# Tuning a minibinder against a DUF3024 protein

The starting design is an 83-residue, three-helix minibinder modelled against a DUF3024 domain-containing protein from Rhodocyclus tenuis. Its helices gather around a largely hydrophobic target helix, while its N-terminal loop runs alongside a target strand.

Target sequence: MSAAHLQQPRALIDSAAPDATRQTSIAAATKLITSLLNAVVWLISQRFSVISFHGSRDIGGDKIVIVVAPSPRLHVVFKDDCAWRQRRQDGALTIYTWFADRFGVRIEWEEVTCL

Starting binder sequence: NEEFDINPYAERINKKADELLEKNGLSKEEKFEAKLEIVEEVKKLLLPAVKKFFDGLSPESAQELLDIAEEELKKELKEELNQ

This is the structural model for those sequences.
């Protein structure tokens, strides 16, 4: 099928489509892409180890989650701007998933504790 | 489609950043240049990720949006240099 049938790659981003809806979609994509570039460059410049990232998409609050290796410096850098959101058991270990929201993305890491 | 693993790129990028930023004697200009090199490497990493996460985005549009984001980031870094 031709690109005209699918239209979504170009109609949403490149085409001179309806003003309001497609302009909003382009702006949303631009914002997310800018946030991702800024965040990853910043994390690497701070010498954190980026592992992966994944998208968590919903219409009103599209988020990219960047997973980094744990480091005590994350608590120094983020201070009160980070929190944990999930706790799970793995044998004798308790694993906390920590997060901080910055640059329009979520940065996450796992910390392991005993007891 | 749900996760982008950066391992194929991460070792190179992290090693480059360590080499460029680990040395404590770098001038402001040298740090700026190192950050520009990191931006270039991260942009290469992000192009396939953007294509994967934004299905409705043509390859040409993905590249254009990354170029725009890169230019904005470079302006921020240059302002930081000029402080």
């Amino acid at each position: 099928m031709s690109a005209a049938h699918l239209q979504q790659p170009r109609a949403l981003i490149d085409s001179a489509a309806p003003d309001a809806t497609r302009q909003t979609s382009i702006a949303a994509a631009t914002k997310l892409i800018t946030s991702l570039l800024n965040a990853v460059v910043w994390l690497i410049s701070q010498r954190f180890s980026v592992i992966s990232f994944h998208g968590s998409r919903d219409i009103g609050g599209d988020k990219i989650v960047i997973v980094v290796a744990p480091s005590p410096r994350l608590h120094v850098v983020f201070k009160d701007d980070c929190a944990w959101r999930q706790r799970r058991q793995d044998g004798a270990l308790t694993i906390y998933t920590w997060f901080a929201d910055r640059f329009g993305v979520r940065i996450e890491w796992e910390e392991v504790t005993c007891l | 489609n749900e996760e982008f693993d950066i391992n194929p790129y991460a070792e190179r990028i992290n090693k480059k950043a360590d080499e460029l930023l680990e040395k404590n004697g770098l001038s402001k200009e040298e740090k700026f240049e190192a950050k520009l090199e990191i931006v270039e490497e991260v942009k290469k990493l992000l192009l396939p990720a953007v294509k994967k996460f934004f299905d409705g985005l043509s390859p040409e549009s993905a590249q254009e949006l990354l170029d725009i984001a890169e230019e904005e980031l470079k302006k921020e870094l240059k302002e930081e240099l000029n402080q």

Binder residues V42, L46, V50 and F54 follow the target helix from V41 back to A29. Binder F4 and I6 form backbone hydrogen bonds with the strand, and binder D18 makes a salt bridge with target R47.

All structures and binding changes here are computed, not measured. Each variant mutates the working design, the best binder so far, and its mutations are kept only if predicted binding improves. Mutated positions always belong to the binder.

## P8->V and N24->E

Neither P8, in helix 1, nor the loop residue N24 steadily touches the target. Do these mutations impair binding?

Prediction: Yes, modelled binding is impaired.

The replacements make no steady contact either, but binder F4 loses its hydrogen bond and packing with target F53. Proline's rigidity may help position the preceding loop, though N24->E could also contribute.

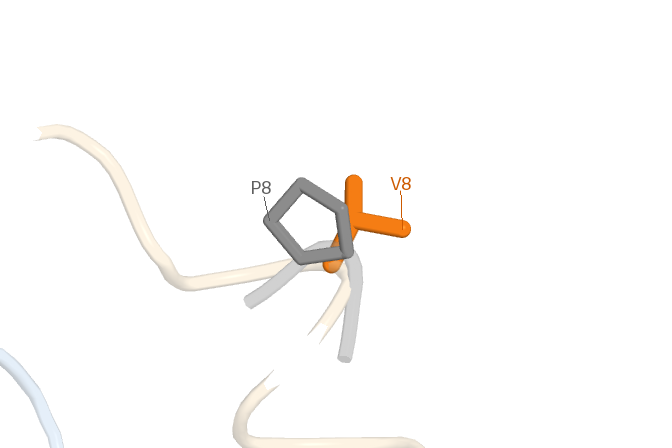
P8->V is shown with the old side chain gray and the new orange; target residues, blue in other close-ups, are too distant to draw. Dashes in these pictures mark polar contacts in a single prediction; the text follows the consensus of the predictions, so the two can differ.

## L21->Y and K43->W

L21 in helix 1 rests against target S45, and K43 in helix 2 grazes target L37. Would ordering this variant give you a better binder?

Prediction: No, a far worse binder is expected.

The variant cannot be placed reliably on the target. Two bulky rings may crowd the interface, but neither can be singled out.

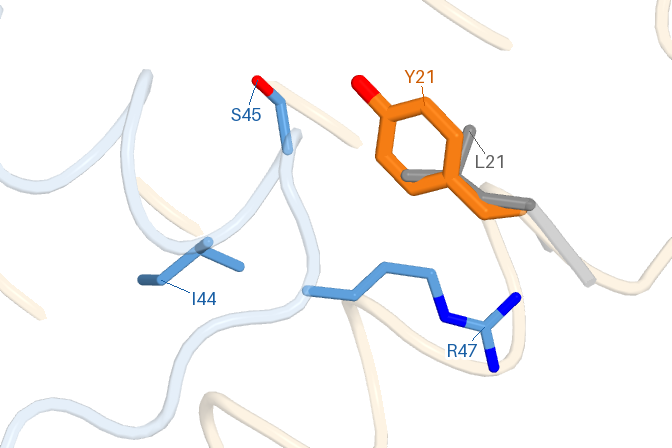
L21->Y is shown with target I44, S45 and R47.

## P8->V and L21->E

P8 has no steady partner, while L21 meets target S45. Should you prioritize this pair?

Prediction: No, deprioritize it; predicted binding falls.

E21 forms a salt bridge with target R47, yet the binder shifts and its F4 again loses hold of target F53. The new charge pair apparently cannot offset the looser strand contact.

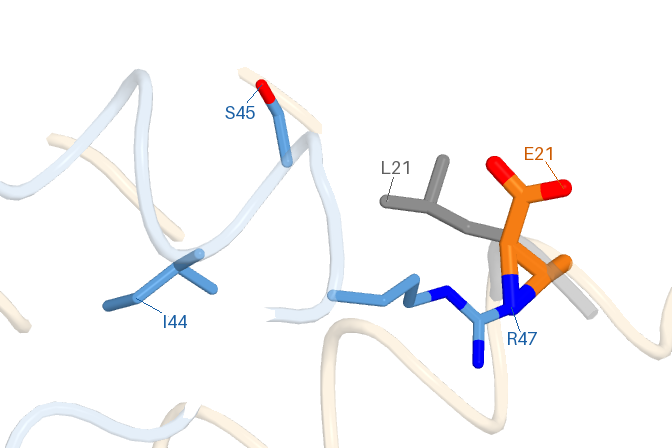
L21->E is shown with target I44, S45 and R47.

## E70->A and L73->H

In helix 3, E70 brushes target L37, and L73 lies against target L37 and V41. Would this variant bind more weakly or more strongly than the working design?

Prediction: Probably neither; they are computed to be roughly equal.

H73 keeps leucine's partners and hydrogen-bonds to target N38, while A70 still brushes target L37. Lost backbone bonds at the strand may cancel any gain.

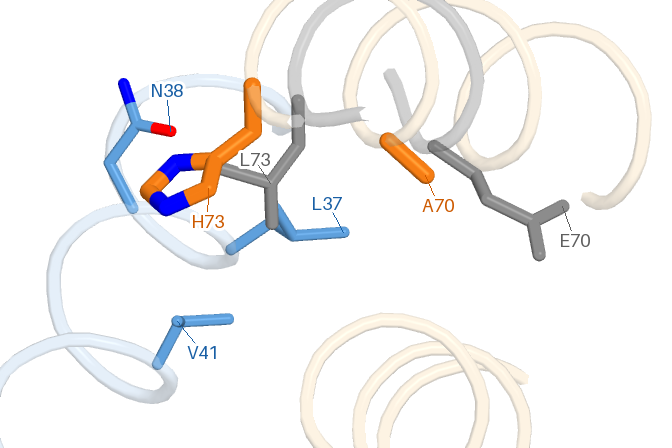
L73->H and E70->A appear with target L37, N38 and V41.

## I6->E and V42->A

The loop residue I6 touches target V50, I51 and F53; V42 in helix 2 meets target L37, V40 and V41. Which bin fits: stronger binder, weaker binder or no change?

Prediction: Weaker binder, as modelled.

The binder shifts, E6 has no steady contact, and A42 only skims the target helix. Both mutations remove hydrophobic packing, a plausible cause.

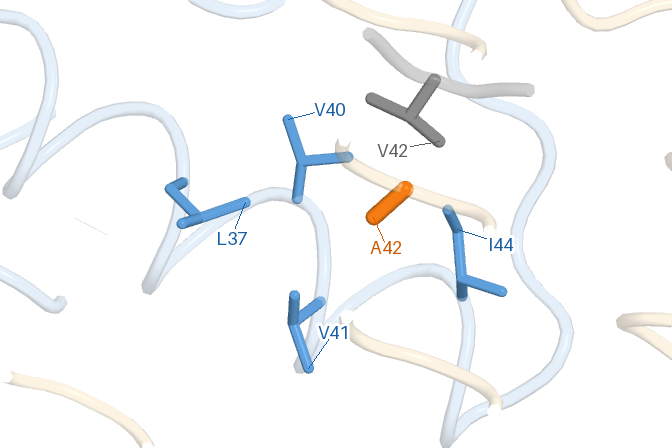
V42->A is shown with target L37, V40, V41 and I44.

## D5->K and L46->D

The loop residue D5 grazes target I51 and S52. L46, in helix 2, sits against target L36, L37 and F53. Do these mutations impair binding?

Prediction: Yes, predicted binding is severely impaired.

No dependable bound arrangement emerges. Burying aspartate's charge among hydrophobic side chains is probably costly, although D5->K may share the blame.

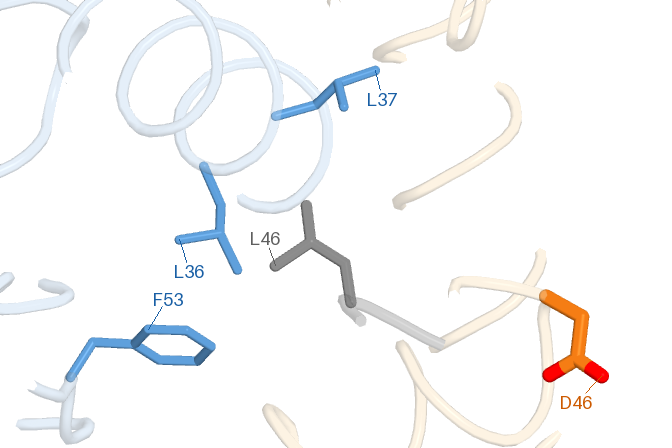
L46->D, laid onto the earlier design's pose, appears with target L36, L37 and F53.

## E2->Y and L46->Y

The loop residue E2 makes a backbone hydrogen bond with target G55, while L46 spans target L36, L37 and F53. Would ordering this pair get you a better binder?

Prediction: No, it is expected to be much worse.

The binder's placement is again uncertain. If position 46 is responsible, tyrosine may be too large or polar for a site suited to leucine.

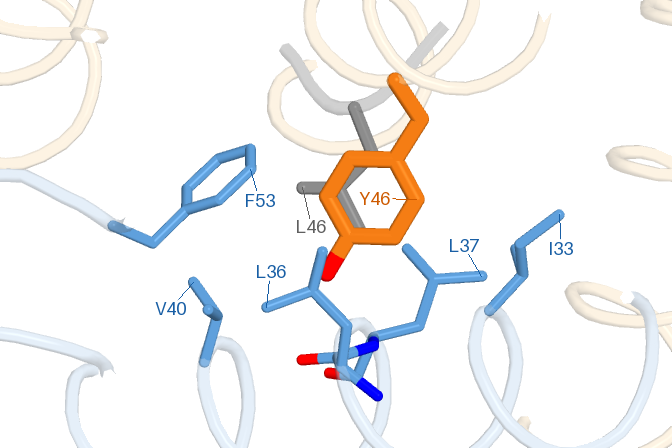
L46->Y is shown with target I33, L36, L37, V40 and F53.

## F4->K and F54->Y

Both positions lie in loops: F4 pairs with target F53, and F54 nestles against target A29, L32 and I33. Does this variant deserve priority?

Prediction: No; computed binding falls sharply.

The binder shifts, K4 makes no steady contact, and Y54 loses target L32. Removing one ring and adding a hydroxyl to the other could each disturb hydrophobic packing.

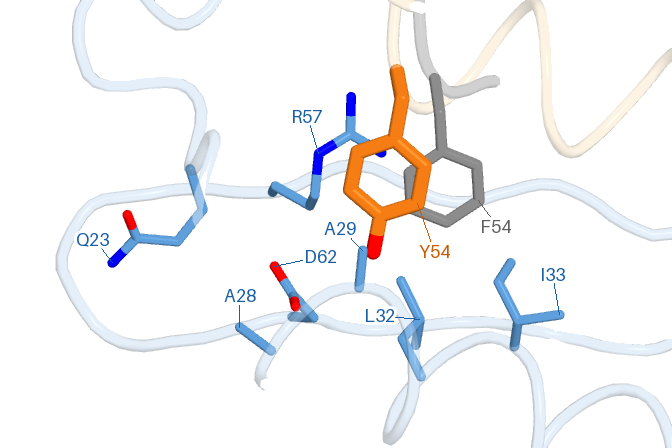
F54->Y appears among target residues including A29, L32 and I33.

## I13->L and E22->G

I13 in helix 1 touches target I44, and the loop residue E22 leans on target R47. Would this variant bind more weakly or more strongly?

Prediction: More strongly, most likely.

L13 retains target I44, G22 only grazes target R47, and binder N1 now reaches target G55. These contacts do not clearly explain the gain; leucine may fit better, or glycine may relax the loop. Both mutations enter the working design.

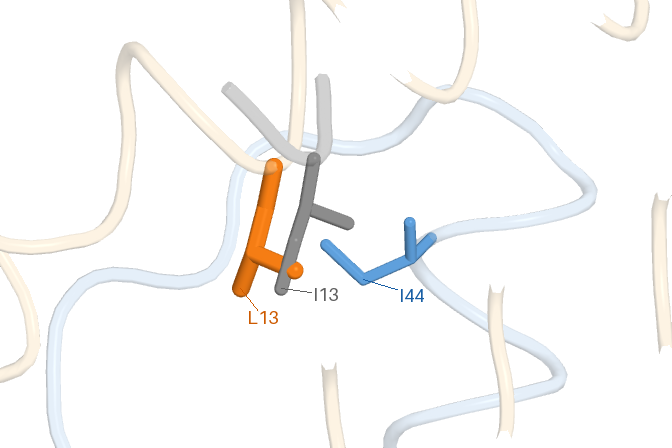
I13->L is shown beside target I44.

## D5->T and E64->D

D5 lightly touches target I51 and S52, while E64 in helix 3 meets target P9. Where does this variant belong: stronger, weaker or no change?

Prediction: No change in modelled binding.

D64 keeps target P9 and adds a salt bridge with target R10. T5 grazes target S52, and binder I6 loses its packing against target I51. The salt bridge may be worth little because water competes for both charges.

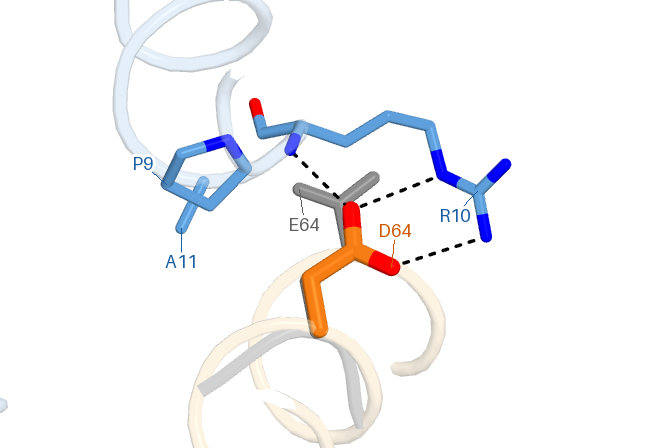
E64->D is shown with target P9, R10 and A11.

## I6->L and D18->E

I6 contacts target V50, I51 and F53, and D18 in helix 1 pairs with target R47. Do these mutations impair binding?

Prediction: No; binding is expected to stay intact.

L6 touches target V50 and S52 and keeps the backbone bond to target I51, while E18 preserves the salt bridge. Retaining each position's chemistry seems sufficient, despite some lost contacts elsewhere.

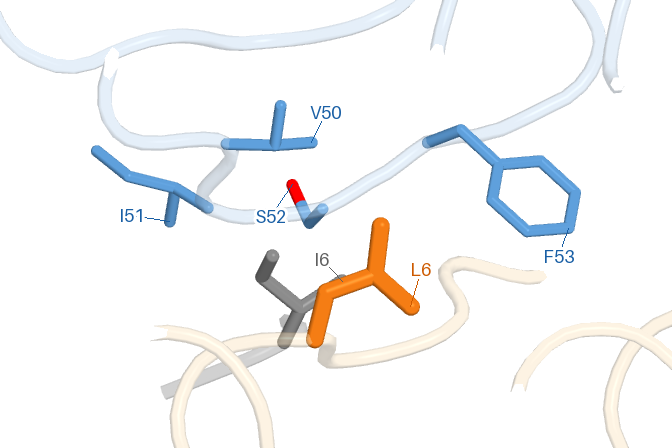
I6->L is shown with target V50, I51, S52 and F53.

## I6->E and V42->A, alongside L13 and G22

In the current working design, I6 still lies along the target strand and V42 against target L37, V40 and V41. Would ordering this pair now give you a better binder?

Prediction: No, a worse one is expected.

E6 and A42 make only glancing contacts, and the backbone bond to target I51 disappears. Lost hydrophobic packing is again a likely cause, with the two effects unseparated.

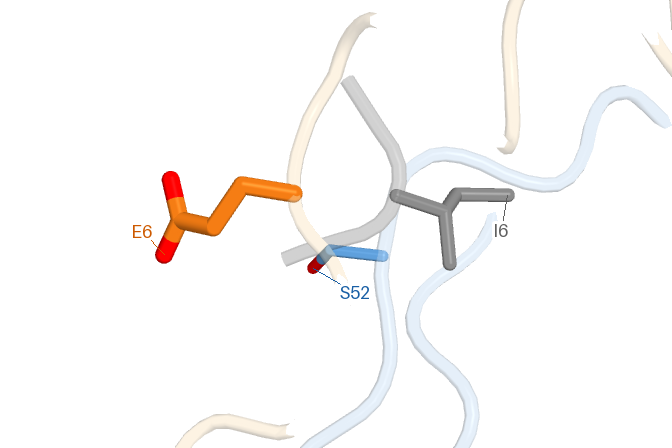
I6->E appears with target S52, with the old binder laid onto the new pose.

## N1->T and E64->I

The terminal N1 touches target G55, and E64 touches target P9. Should you prioritize this variant?

Prediction: No particular reason; predicted binding is about unchanged.

T1 meets target H54 instead, and I64 has no steady partner. Neither adding nor removing contacts at position 64 has made a clear difference, suggesting it contributes little.

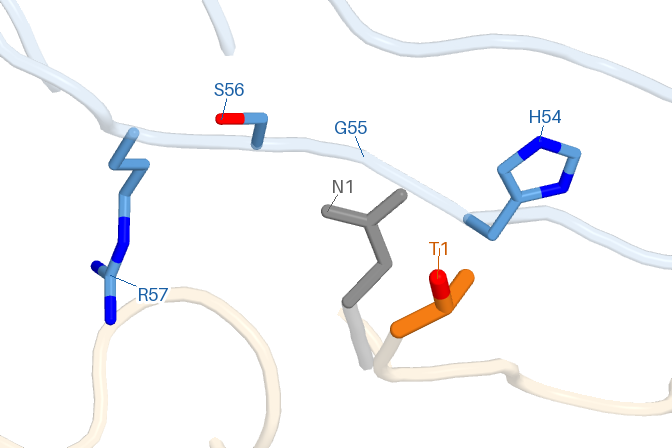
N1->T is shown with target H54, G55, S56 and R57.

## V42->A and L65->P

V42 meets target L37, V40 and V41, while L65 in helix 3 meets target T30 and I33. Would binding become weaker or stronger?

Prediction: Much weaker, most likely.

P65 keeps both partners, but A42 only skims target L37 and V41. Proline lacks a backbone amide hydrogen and may destabilize helix 3, compounding the lost packing.

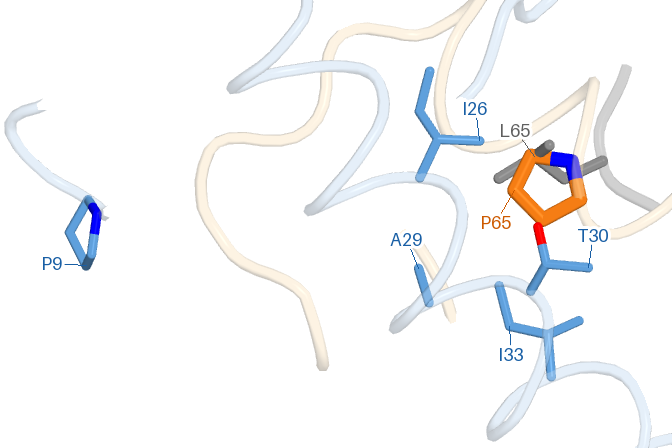
L65->P is shown with target P9, I26, A29, T30 and I33.

## L66->Y and E76->K

In helix 3, L66 rests on target I33 and E76 brushes target N38. Is this a stronger binder, a weaker binder or no change?

Prediction: Stronger binder, as modelled.

The binder shifts, Y66 lies against target L37, and binder N14 reaches target S49. K76 still only brushes target N38. The broad ring may suit this hydrophobic surface, although the charge reversal could also help. Both mutations are carried forward.

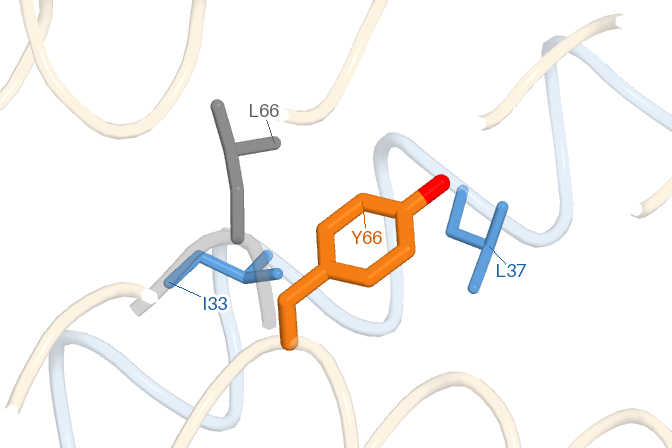
L66->Y is shown with target I33 and L37.

## F54->Y and L77->F

F54 contacts target A29, L32 and I33; L77 in helix 3 has no steady partner. Do these mutations impair binding?

Prediction: Yes, computed binding is greatly impaired.

Y54 loses target I33, and F77 only grazes target V41. Both variants containing Y54 fare far worse, suggesting this hydrophobic site disfavors a hydroxyl, though the mutation is never tested alone.

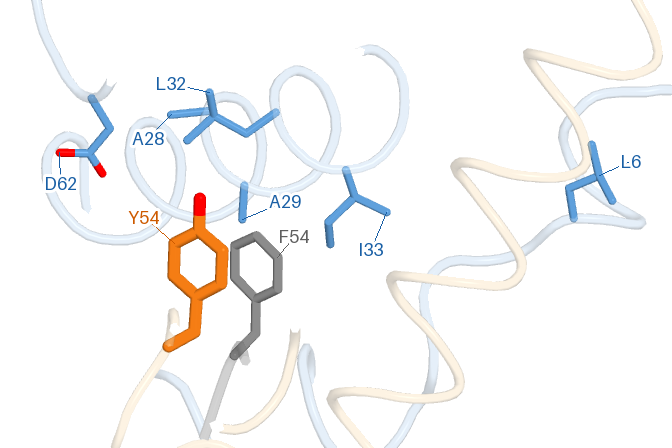
F54->Y appears among target residues including A29, L32 and I33.

## What this target wants from a binder

The best design carries I13->L, E22->G, L66->Y and E76->K. It is predicted to bind far better than the start, with a confidently modelled interface.

Final binder sequence: NEEFDINPYAERLNKKADELLGKNGLSKEEKFEAKLEIVEEVKKLLLPAVKKFFDGLSPESAQELYDIAEEELKKKLKEELNQ

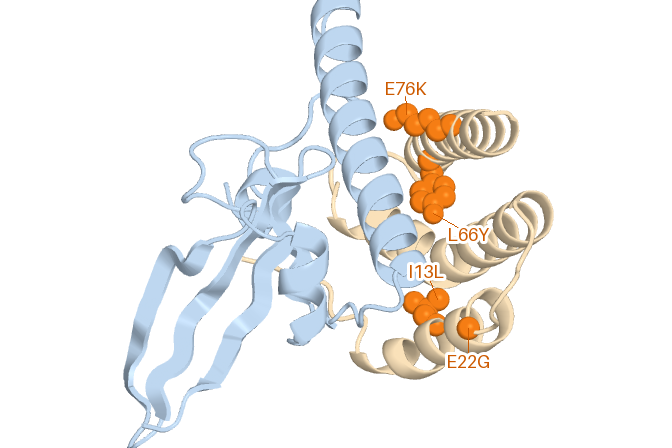
The final complex shows the target in pale blue, the binder in pale orange and the side chains changed from the start as orange spheres.

The predictions favor hydrophobic side chains fitted along the target helix: binder V42 against target V40 and V41, binder L46 against target L36, L37, V40 and F53, and binder F54 against target A29, L32 and I33. Binder L13, L65 and Y66 extend this surface, meeting target I44, I33 and L37 respectively.

At the strand, they favor backbone pairing supported by phenylalanine at binder position 4 and isoleucine or leucine at 6. Either acidic residue at binder position 18 suits target R47, while binder positions 1 and 64 appear tolerant.

The predictions argue against charge at binder positions 4, 6 and 46, tyrosine at 46 or 54, alanine at 42 and proline at 65, and they suggest keeping binder P8 and L21. Because every variant pairs two mutations, these preferences remain inferences. Overall, they favor preserving hydrophobic packing and strand pairing over adding salt bridges.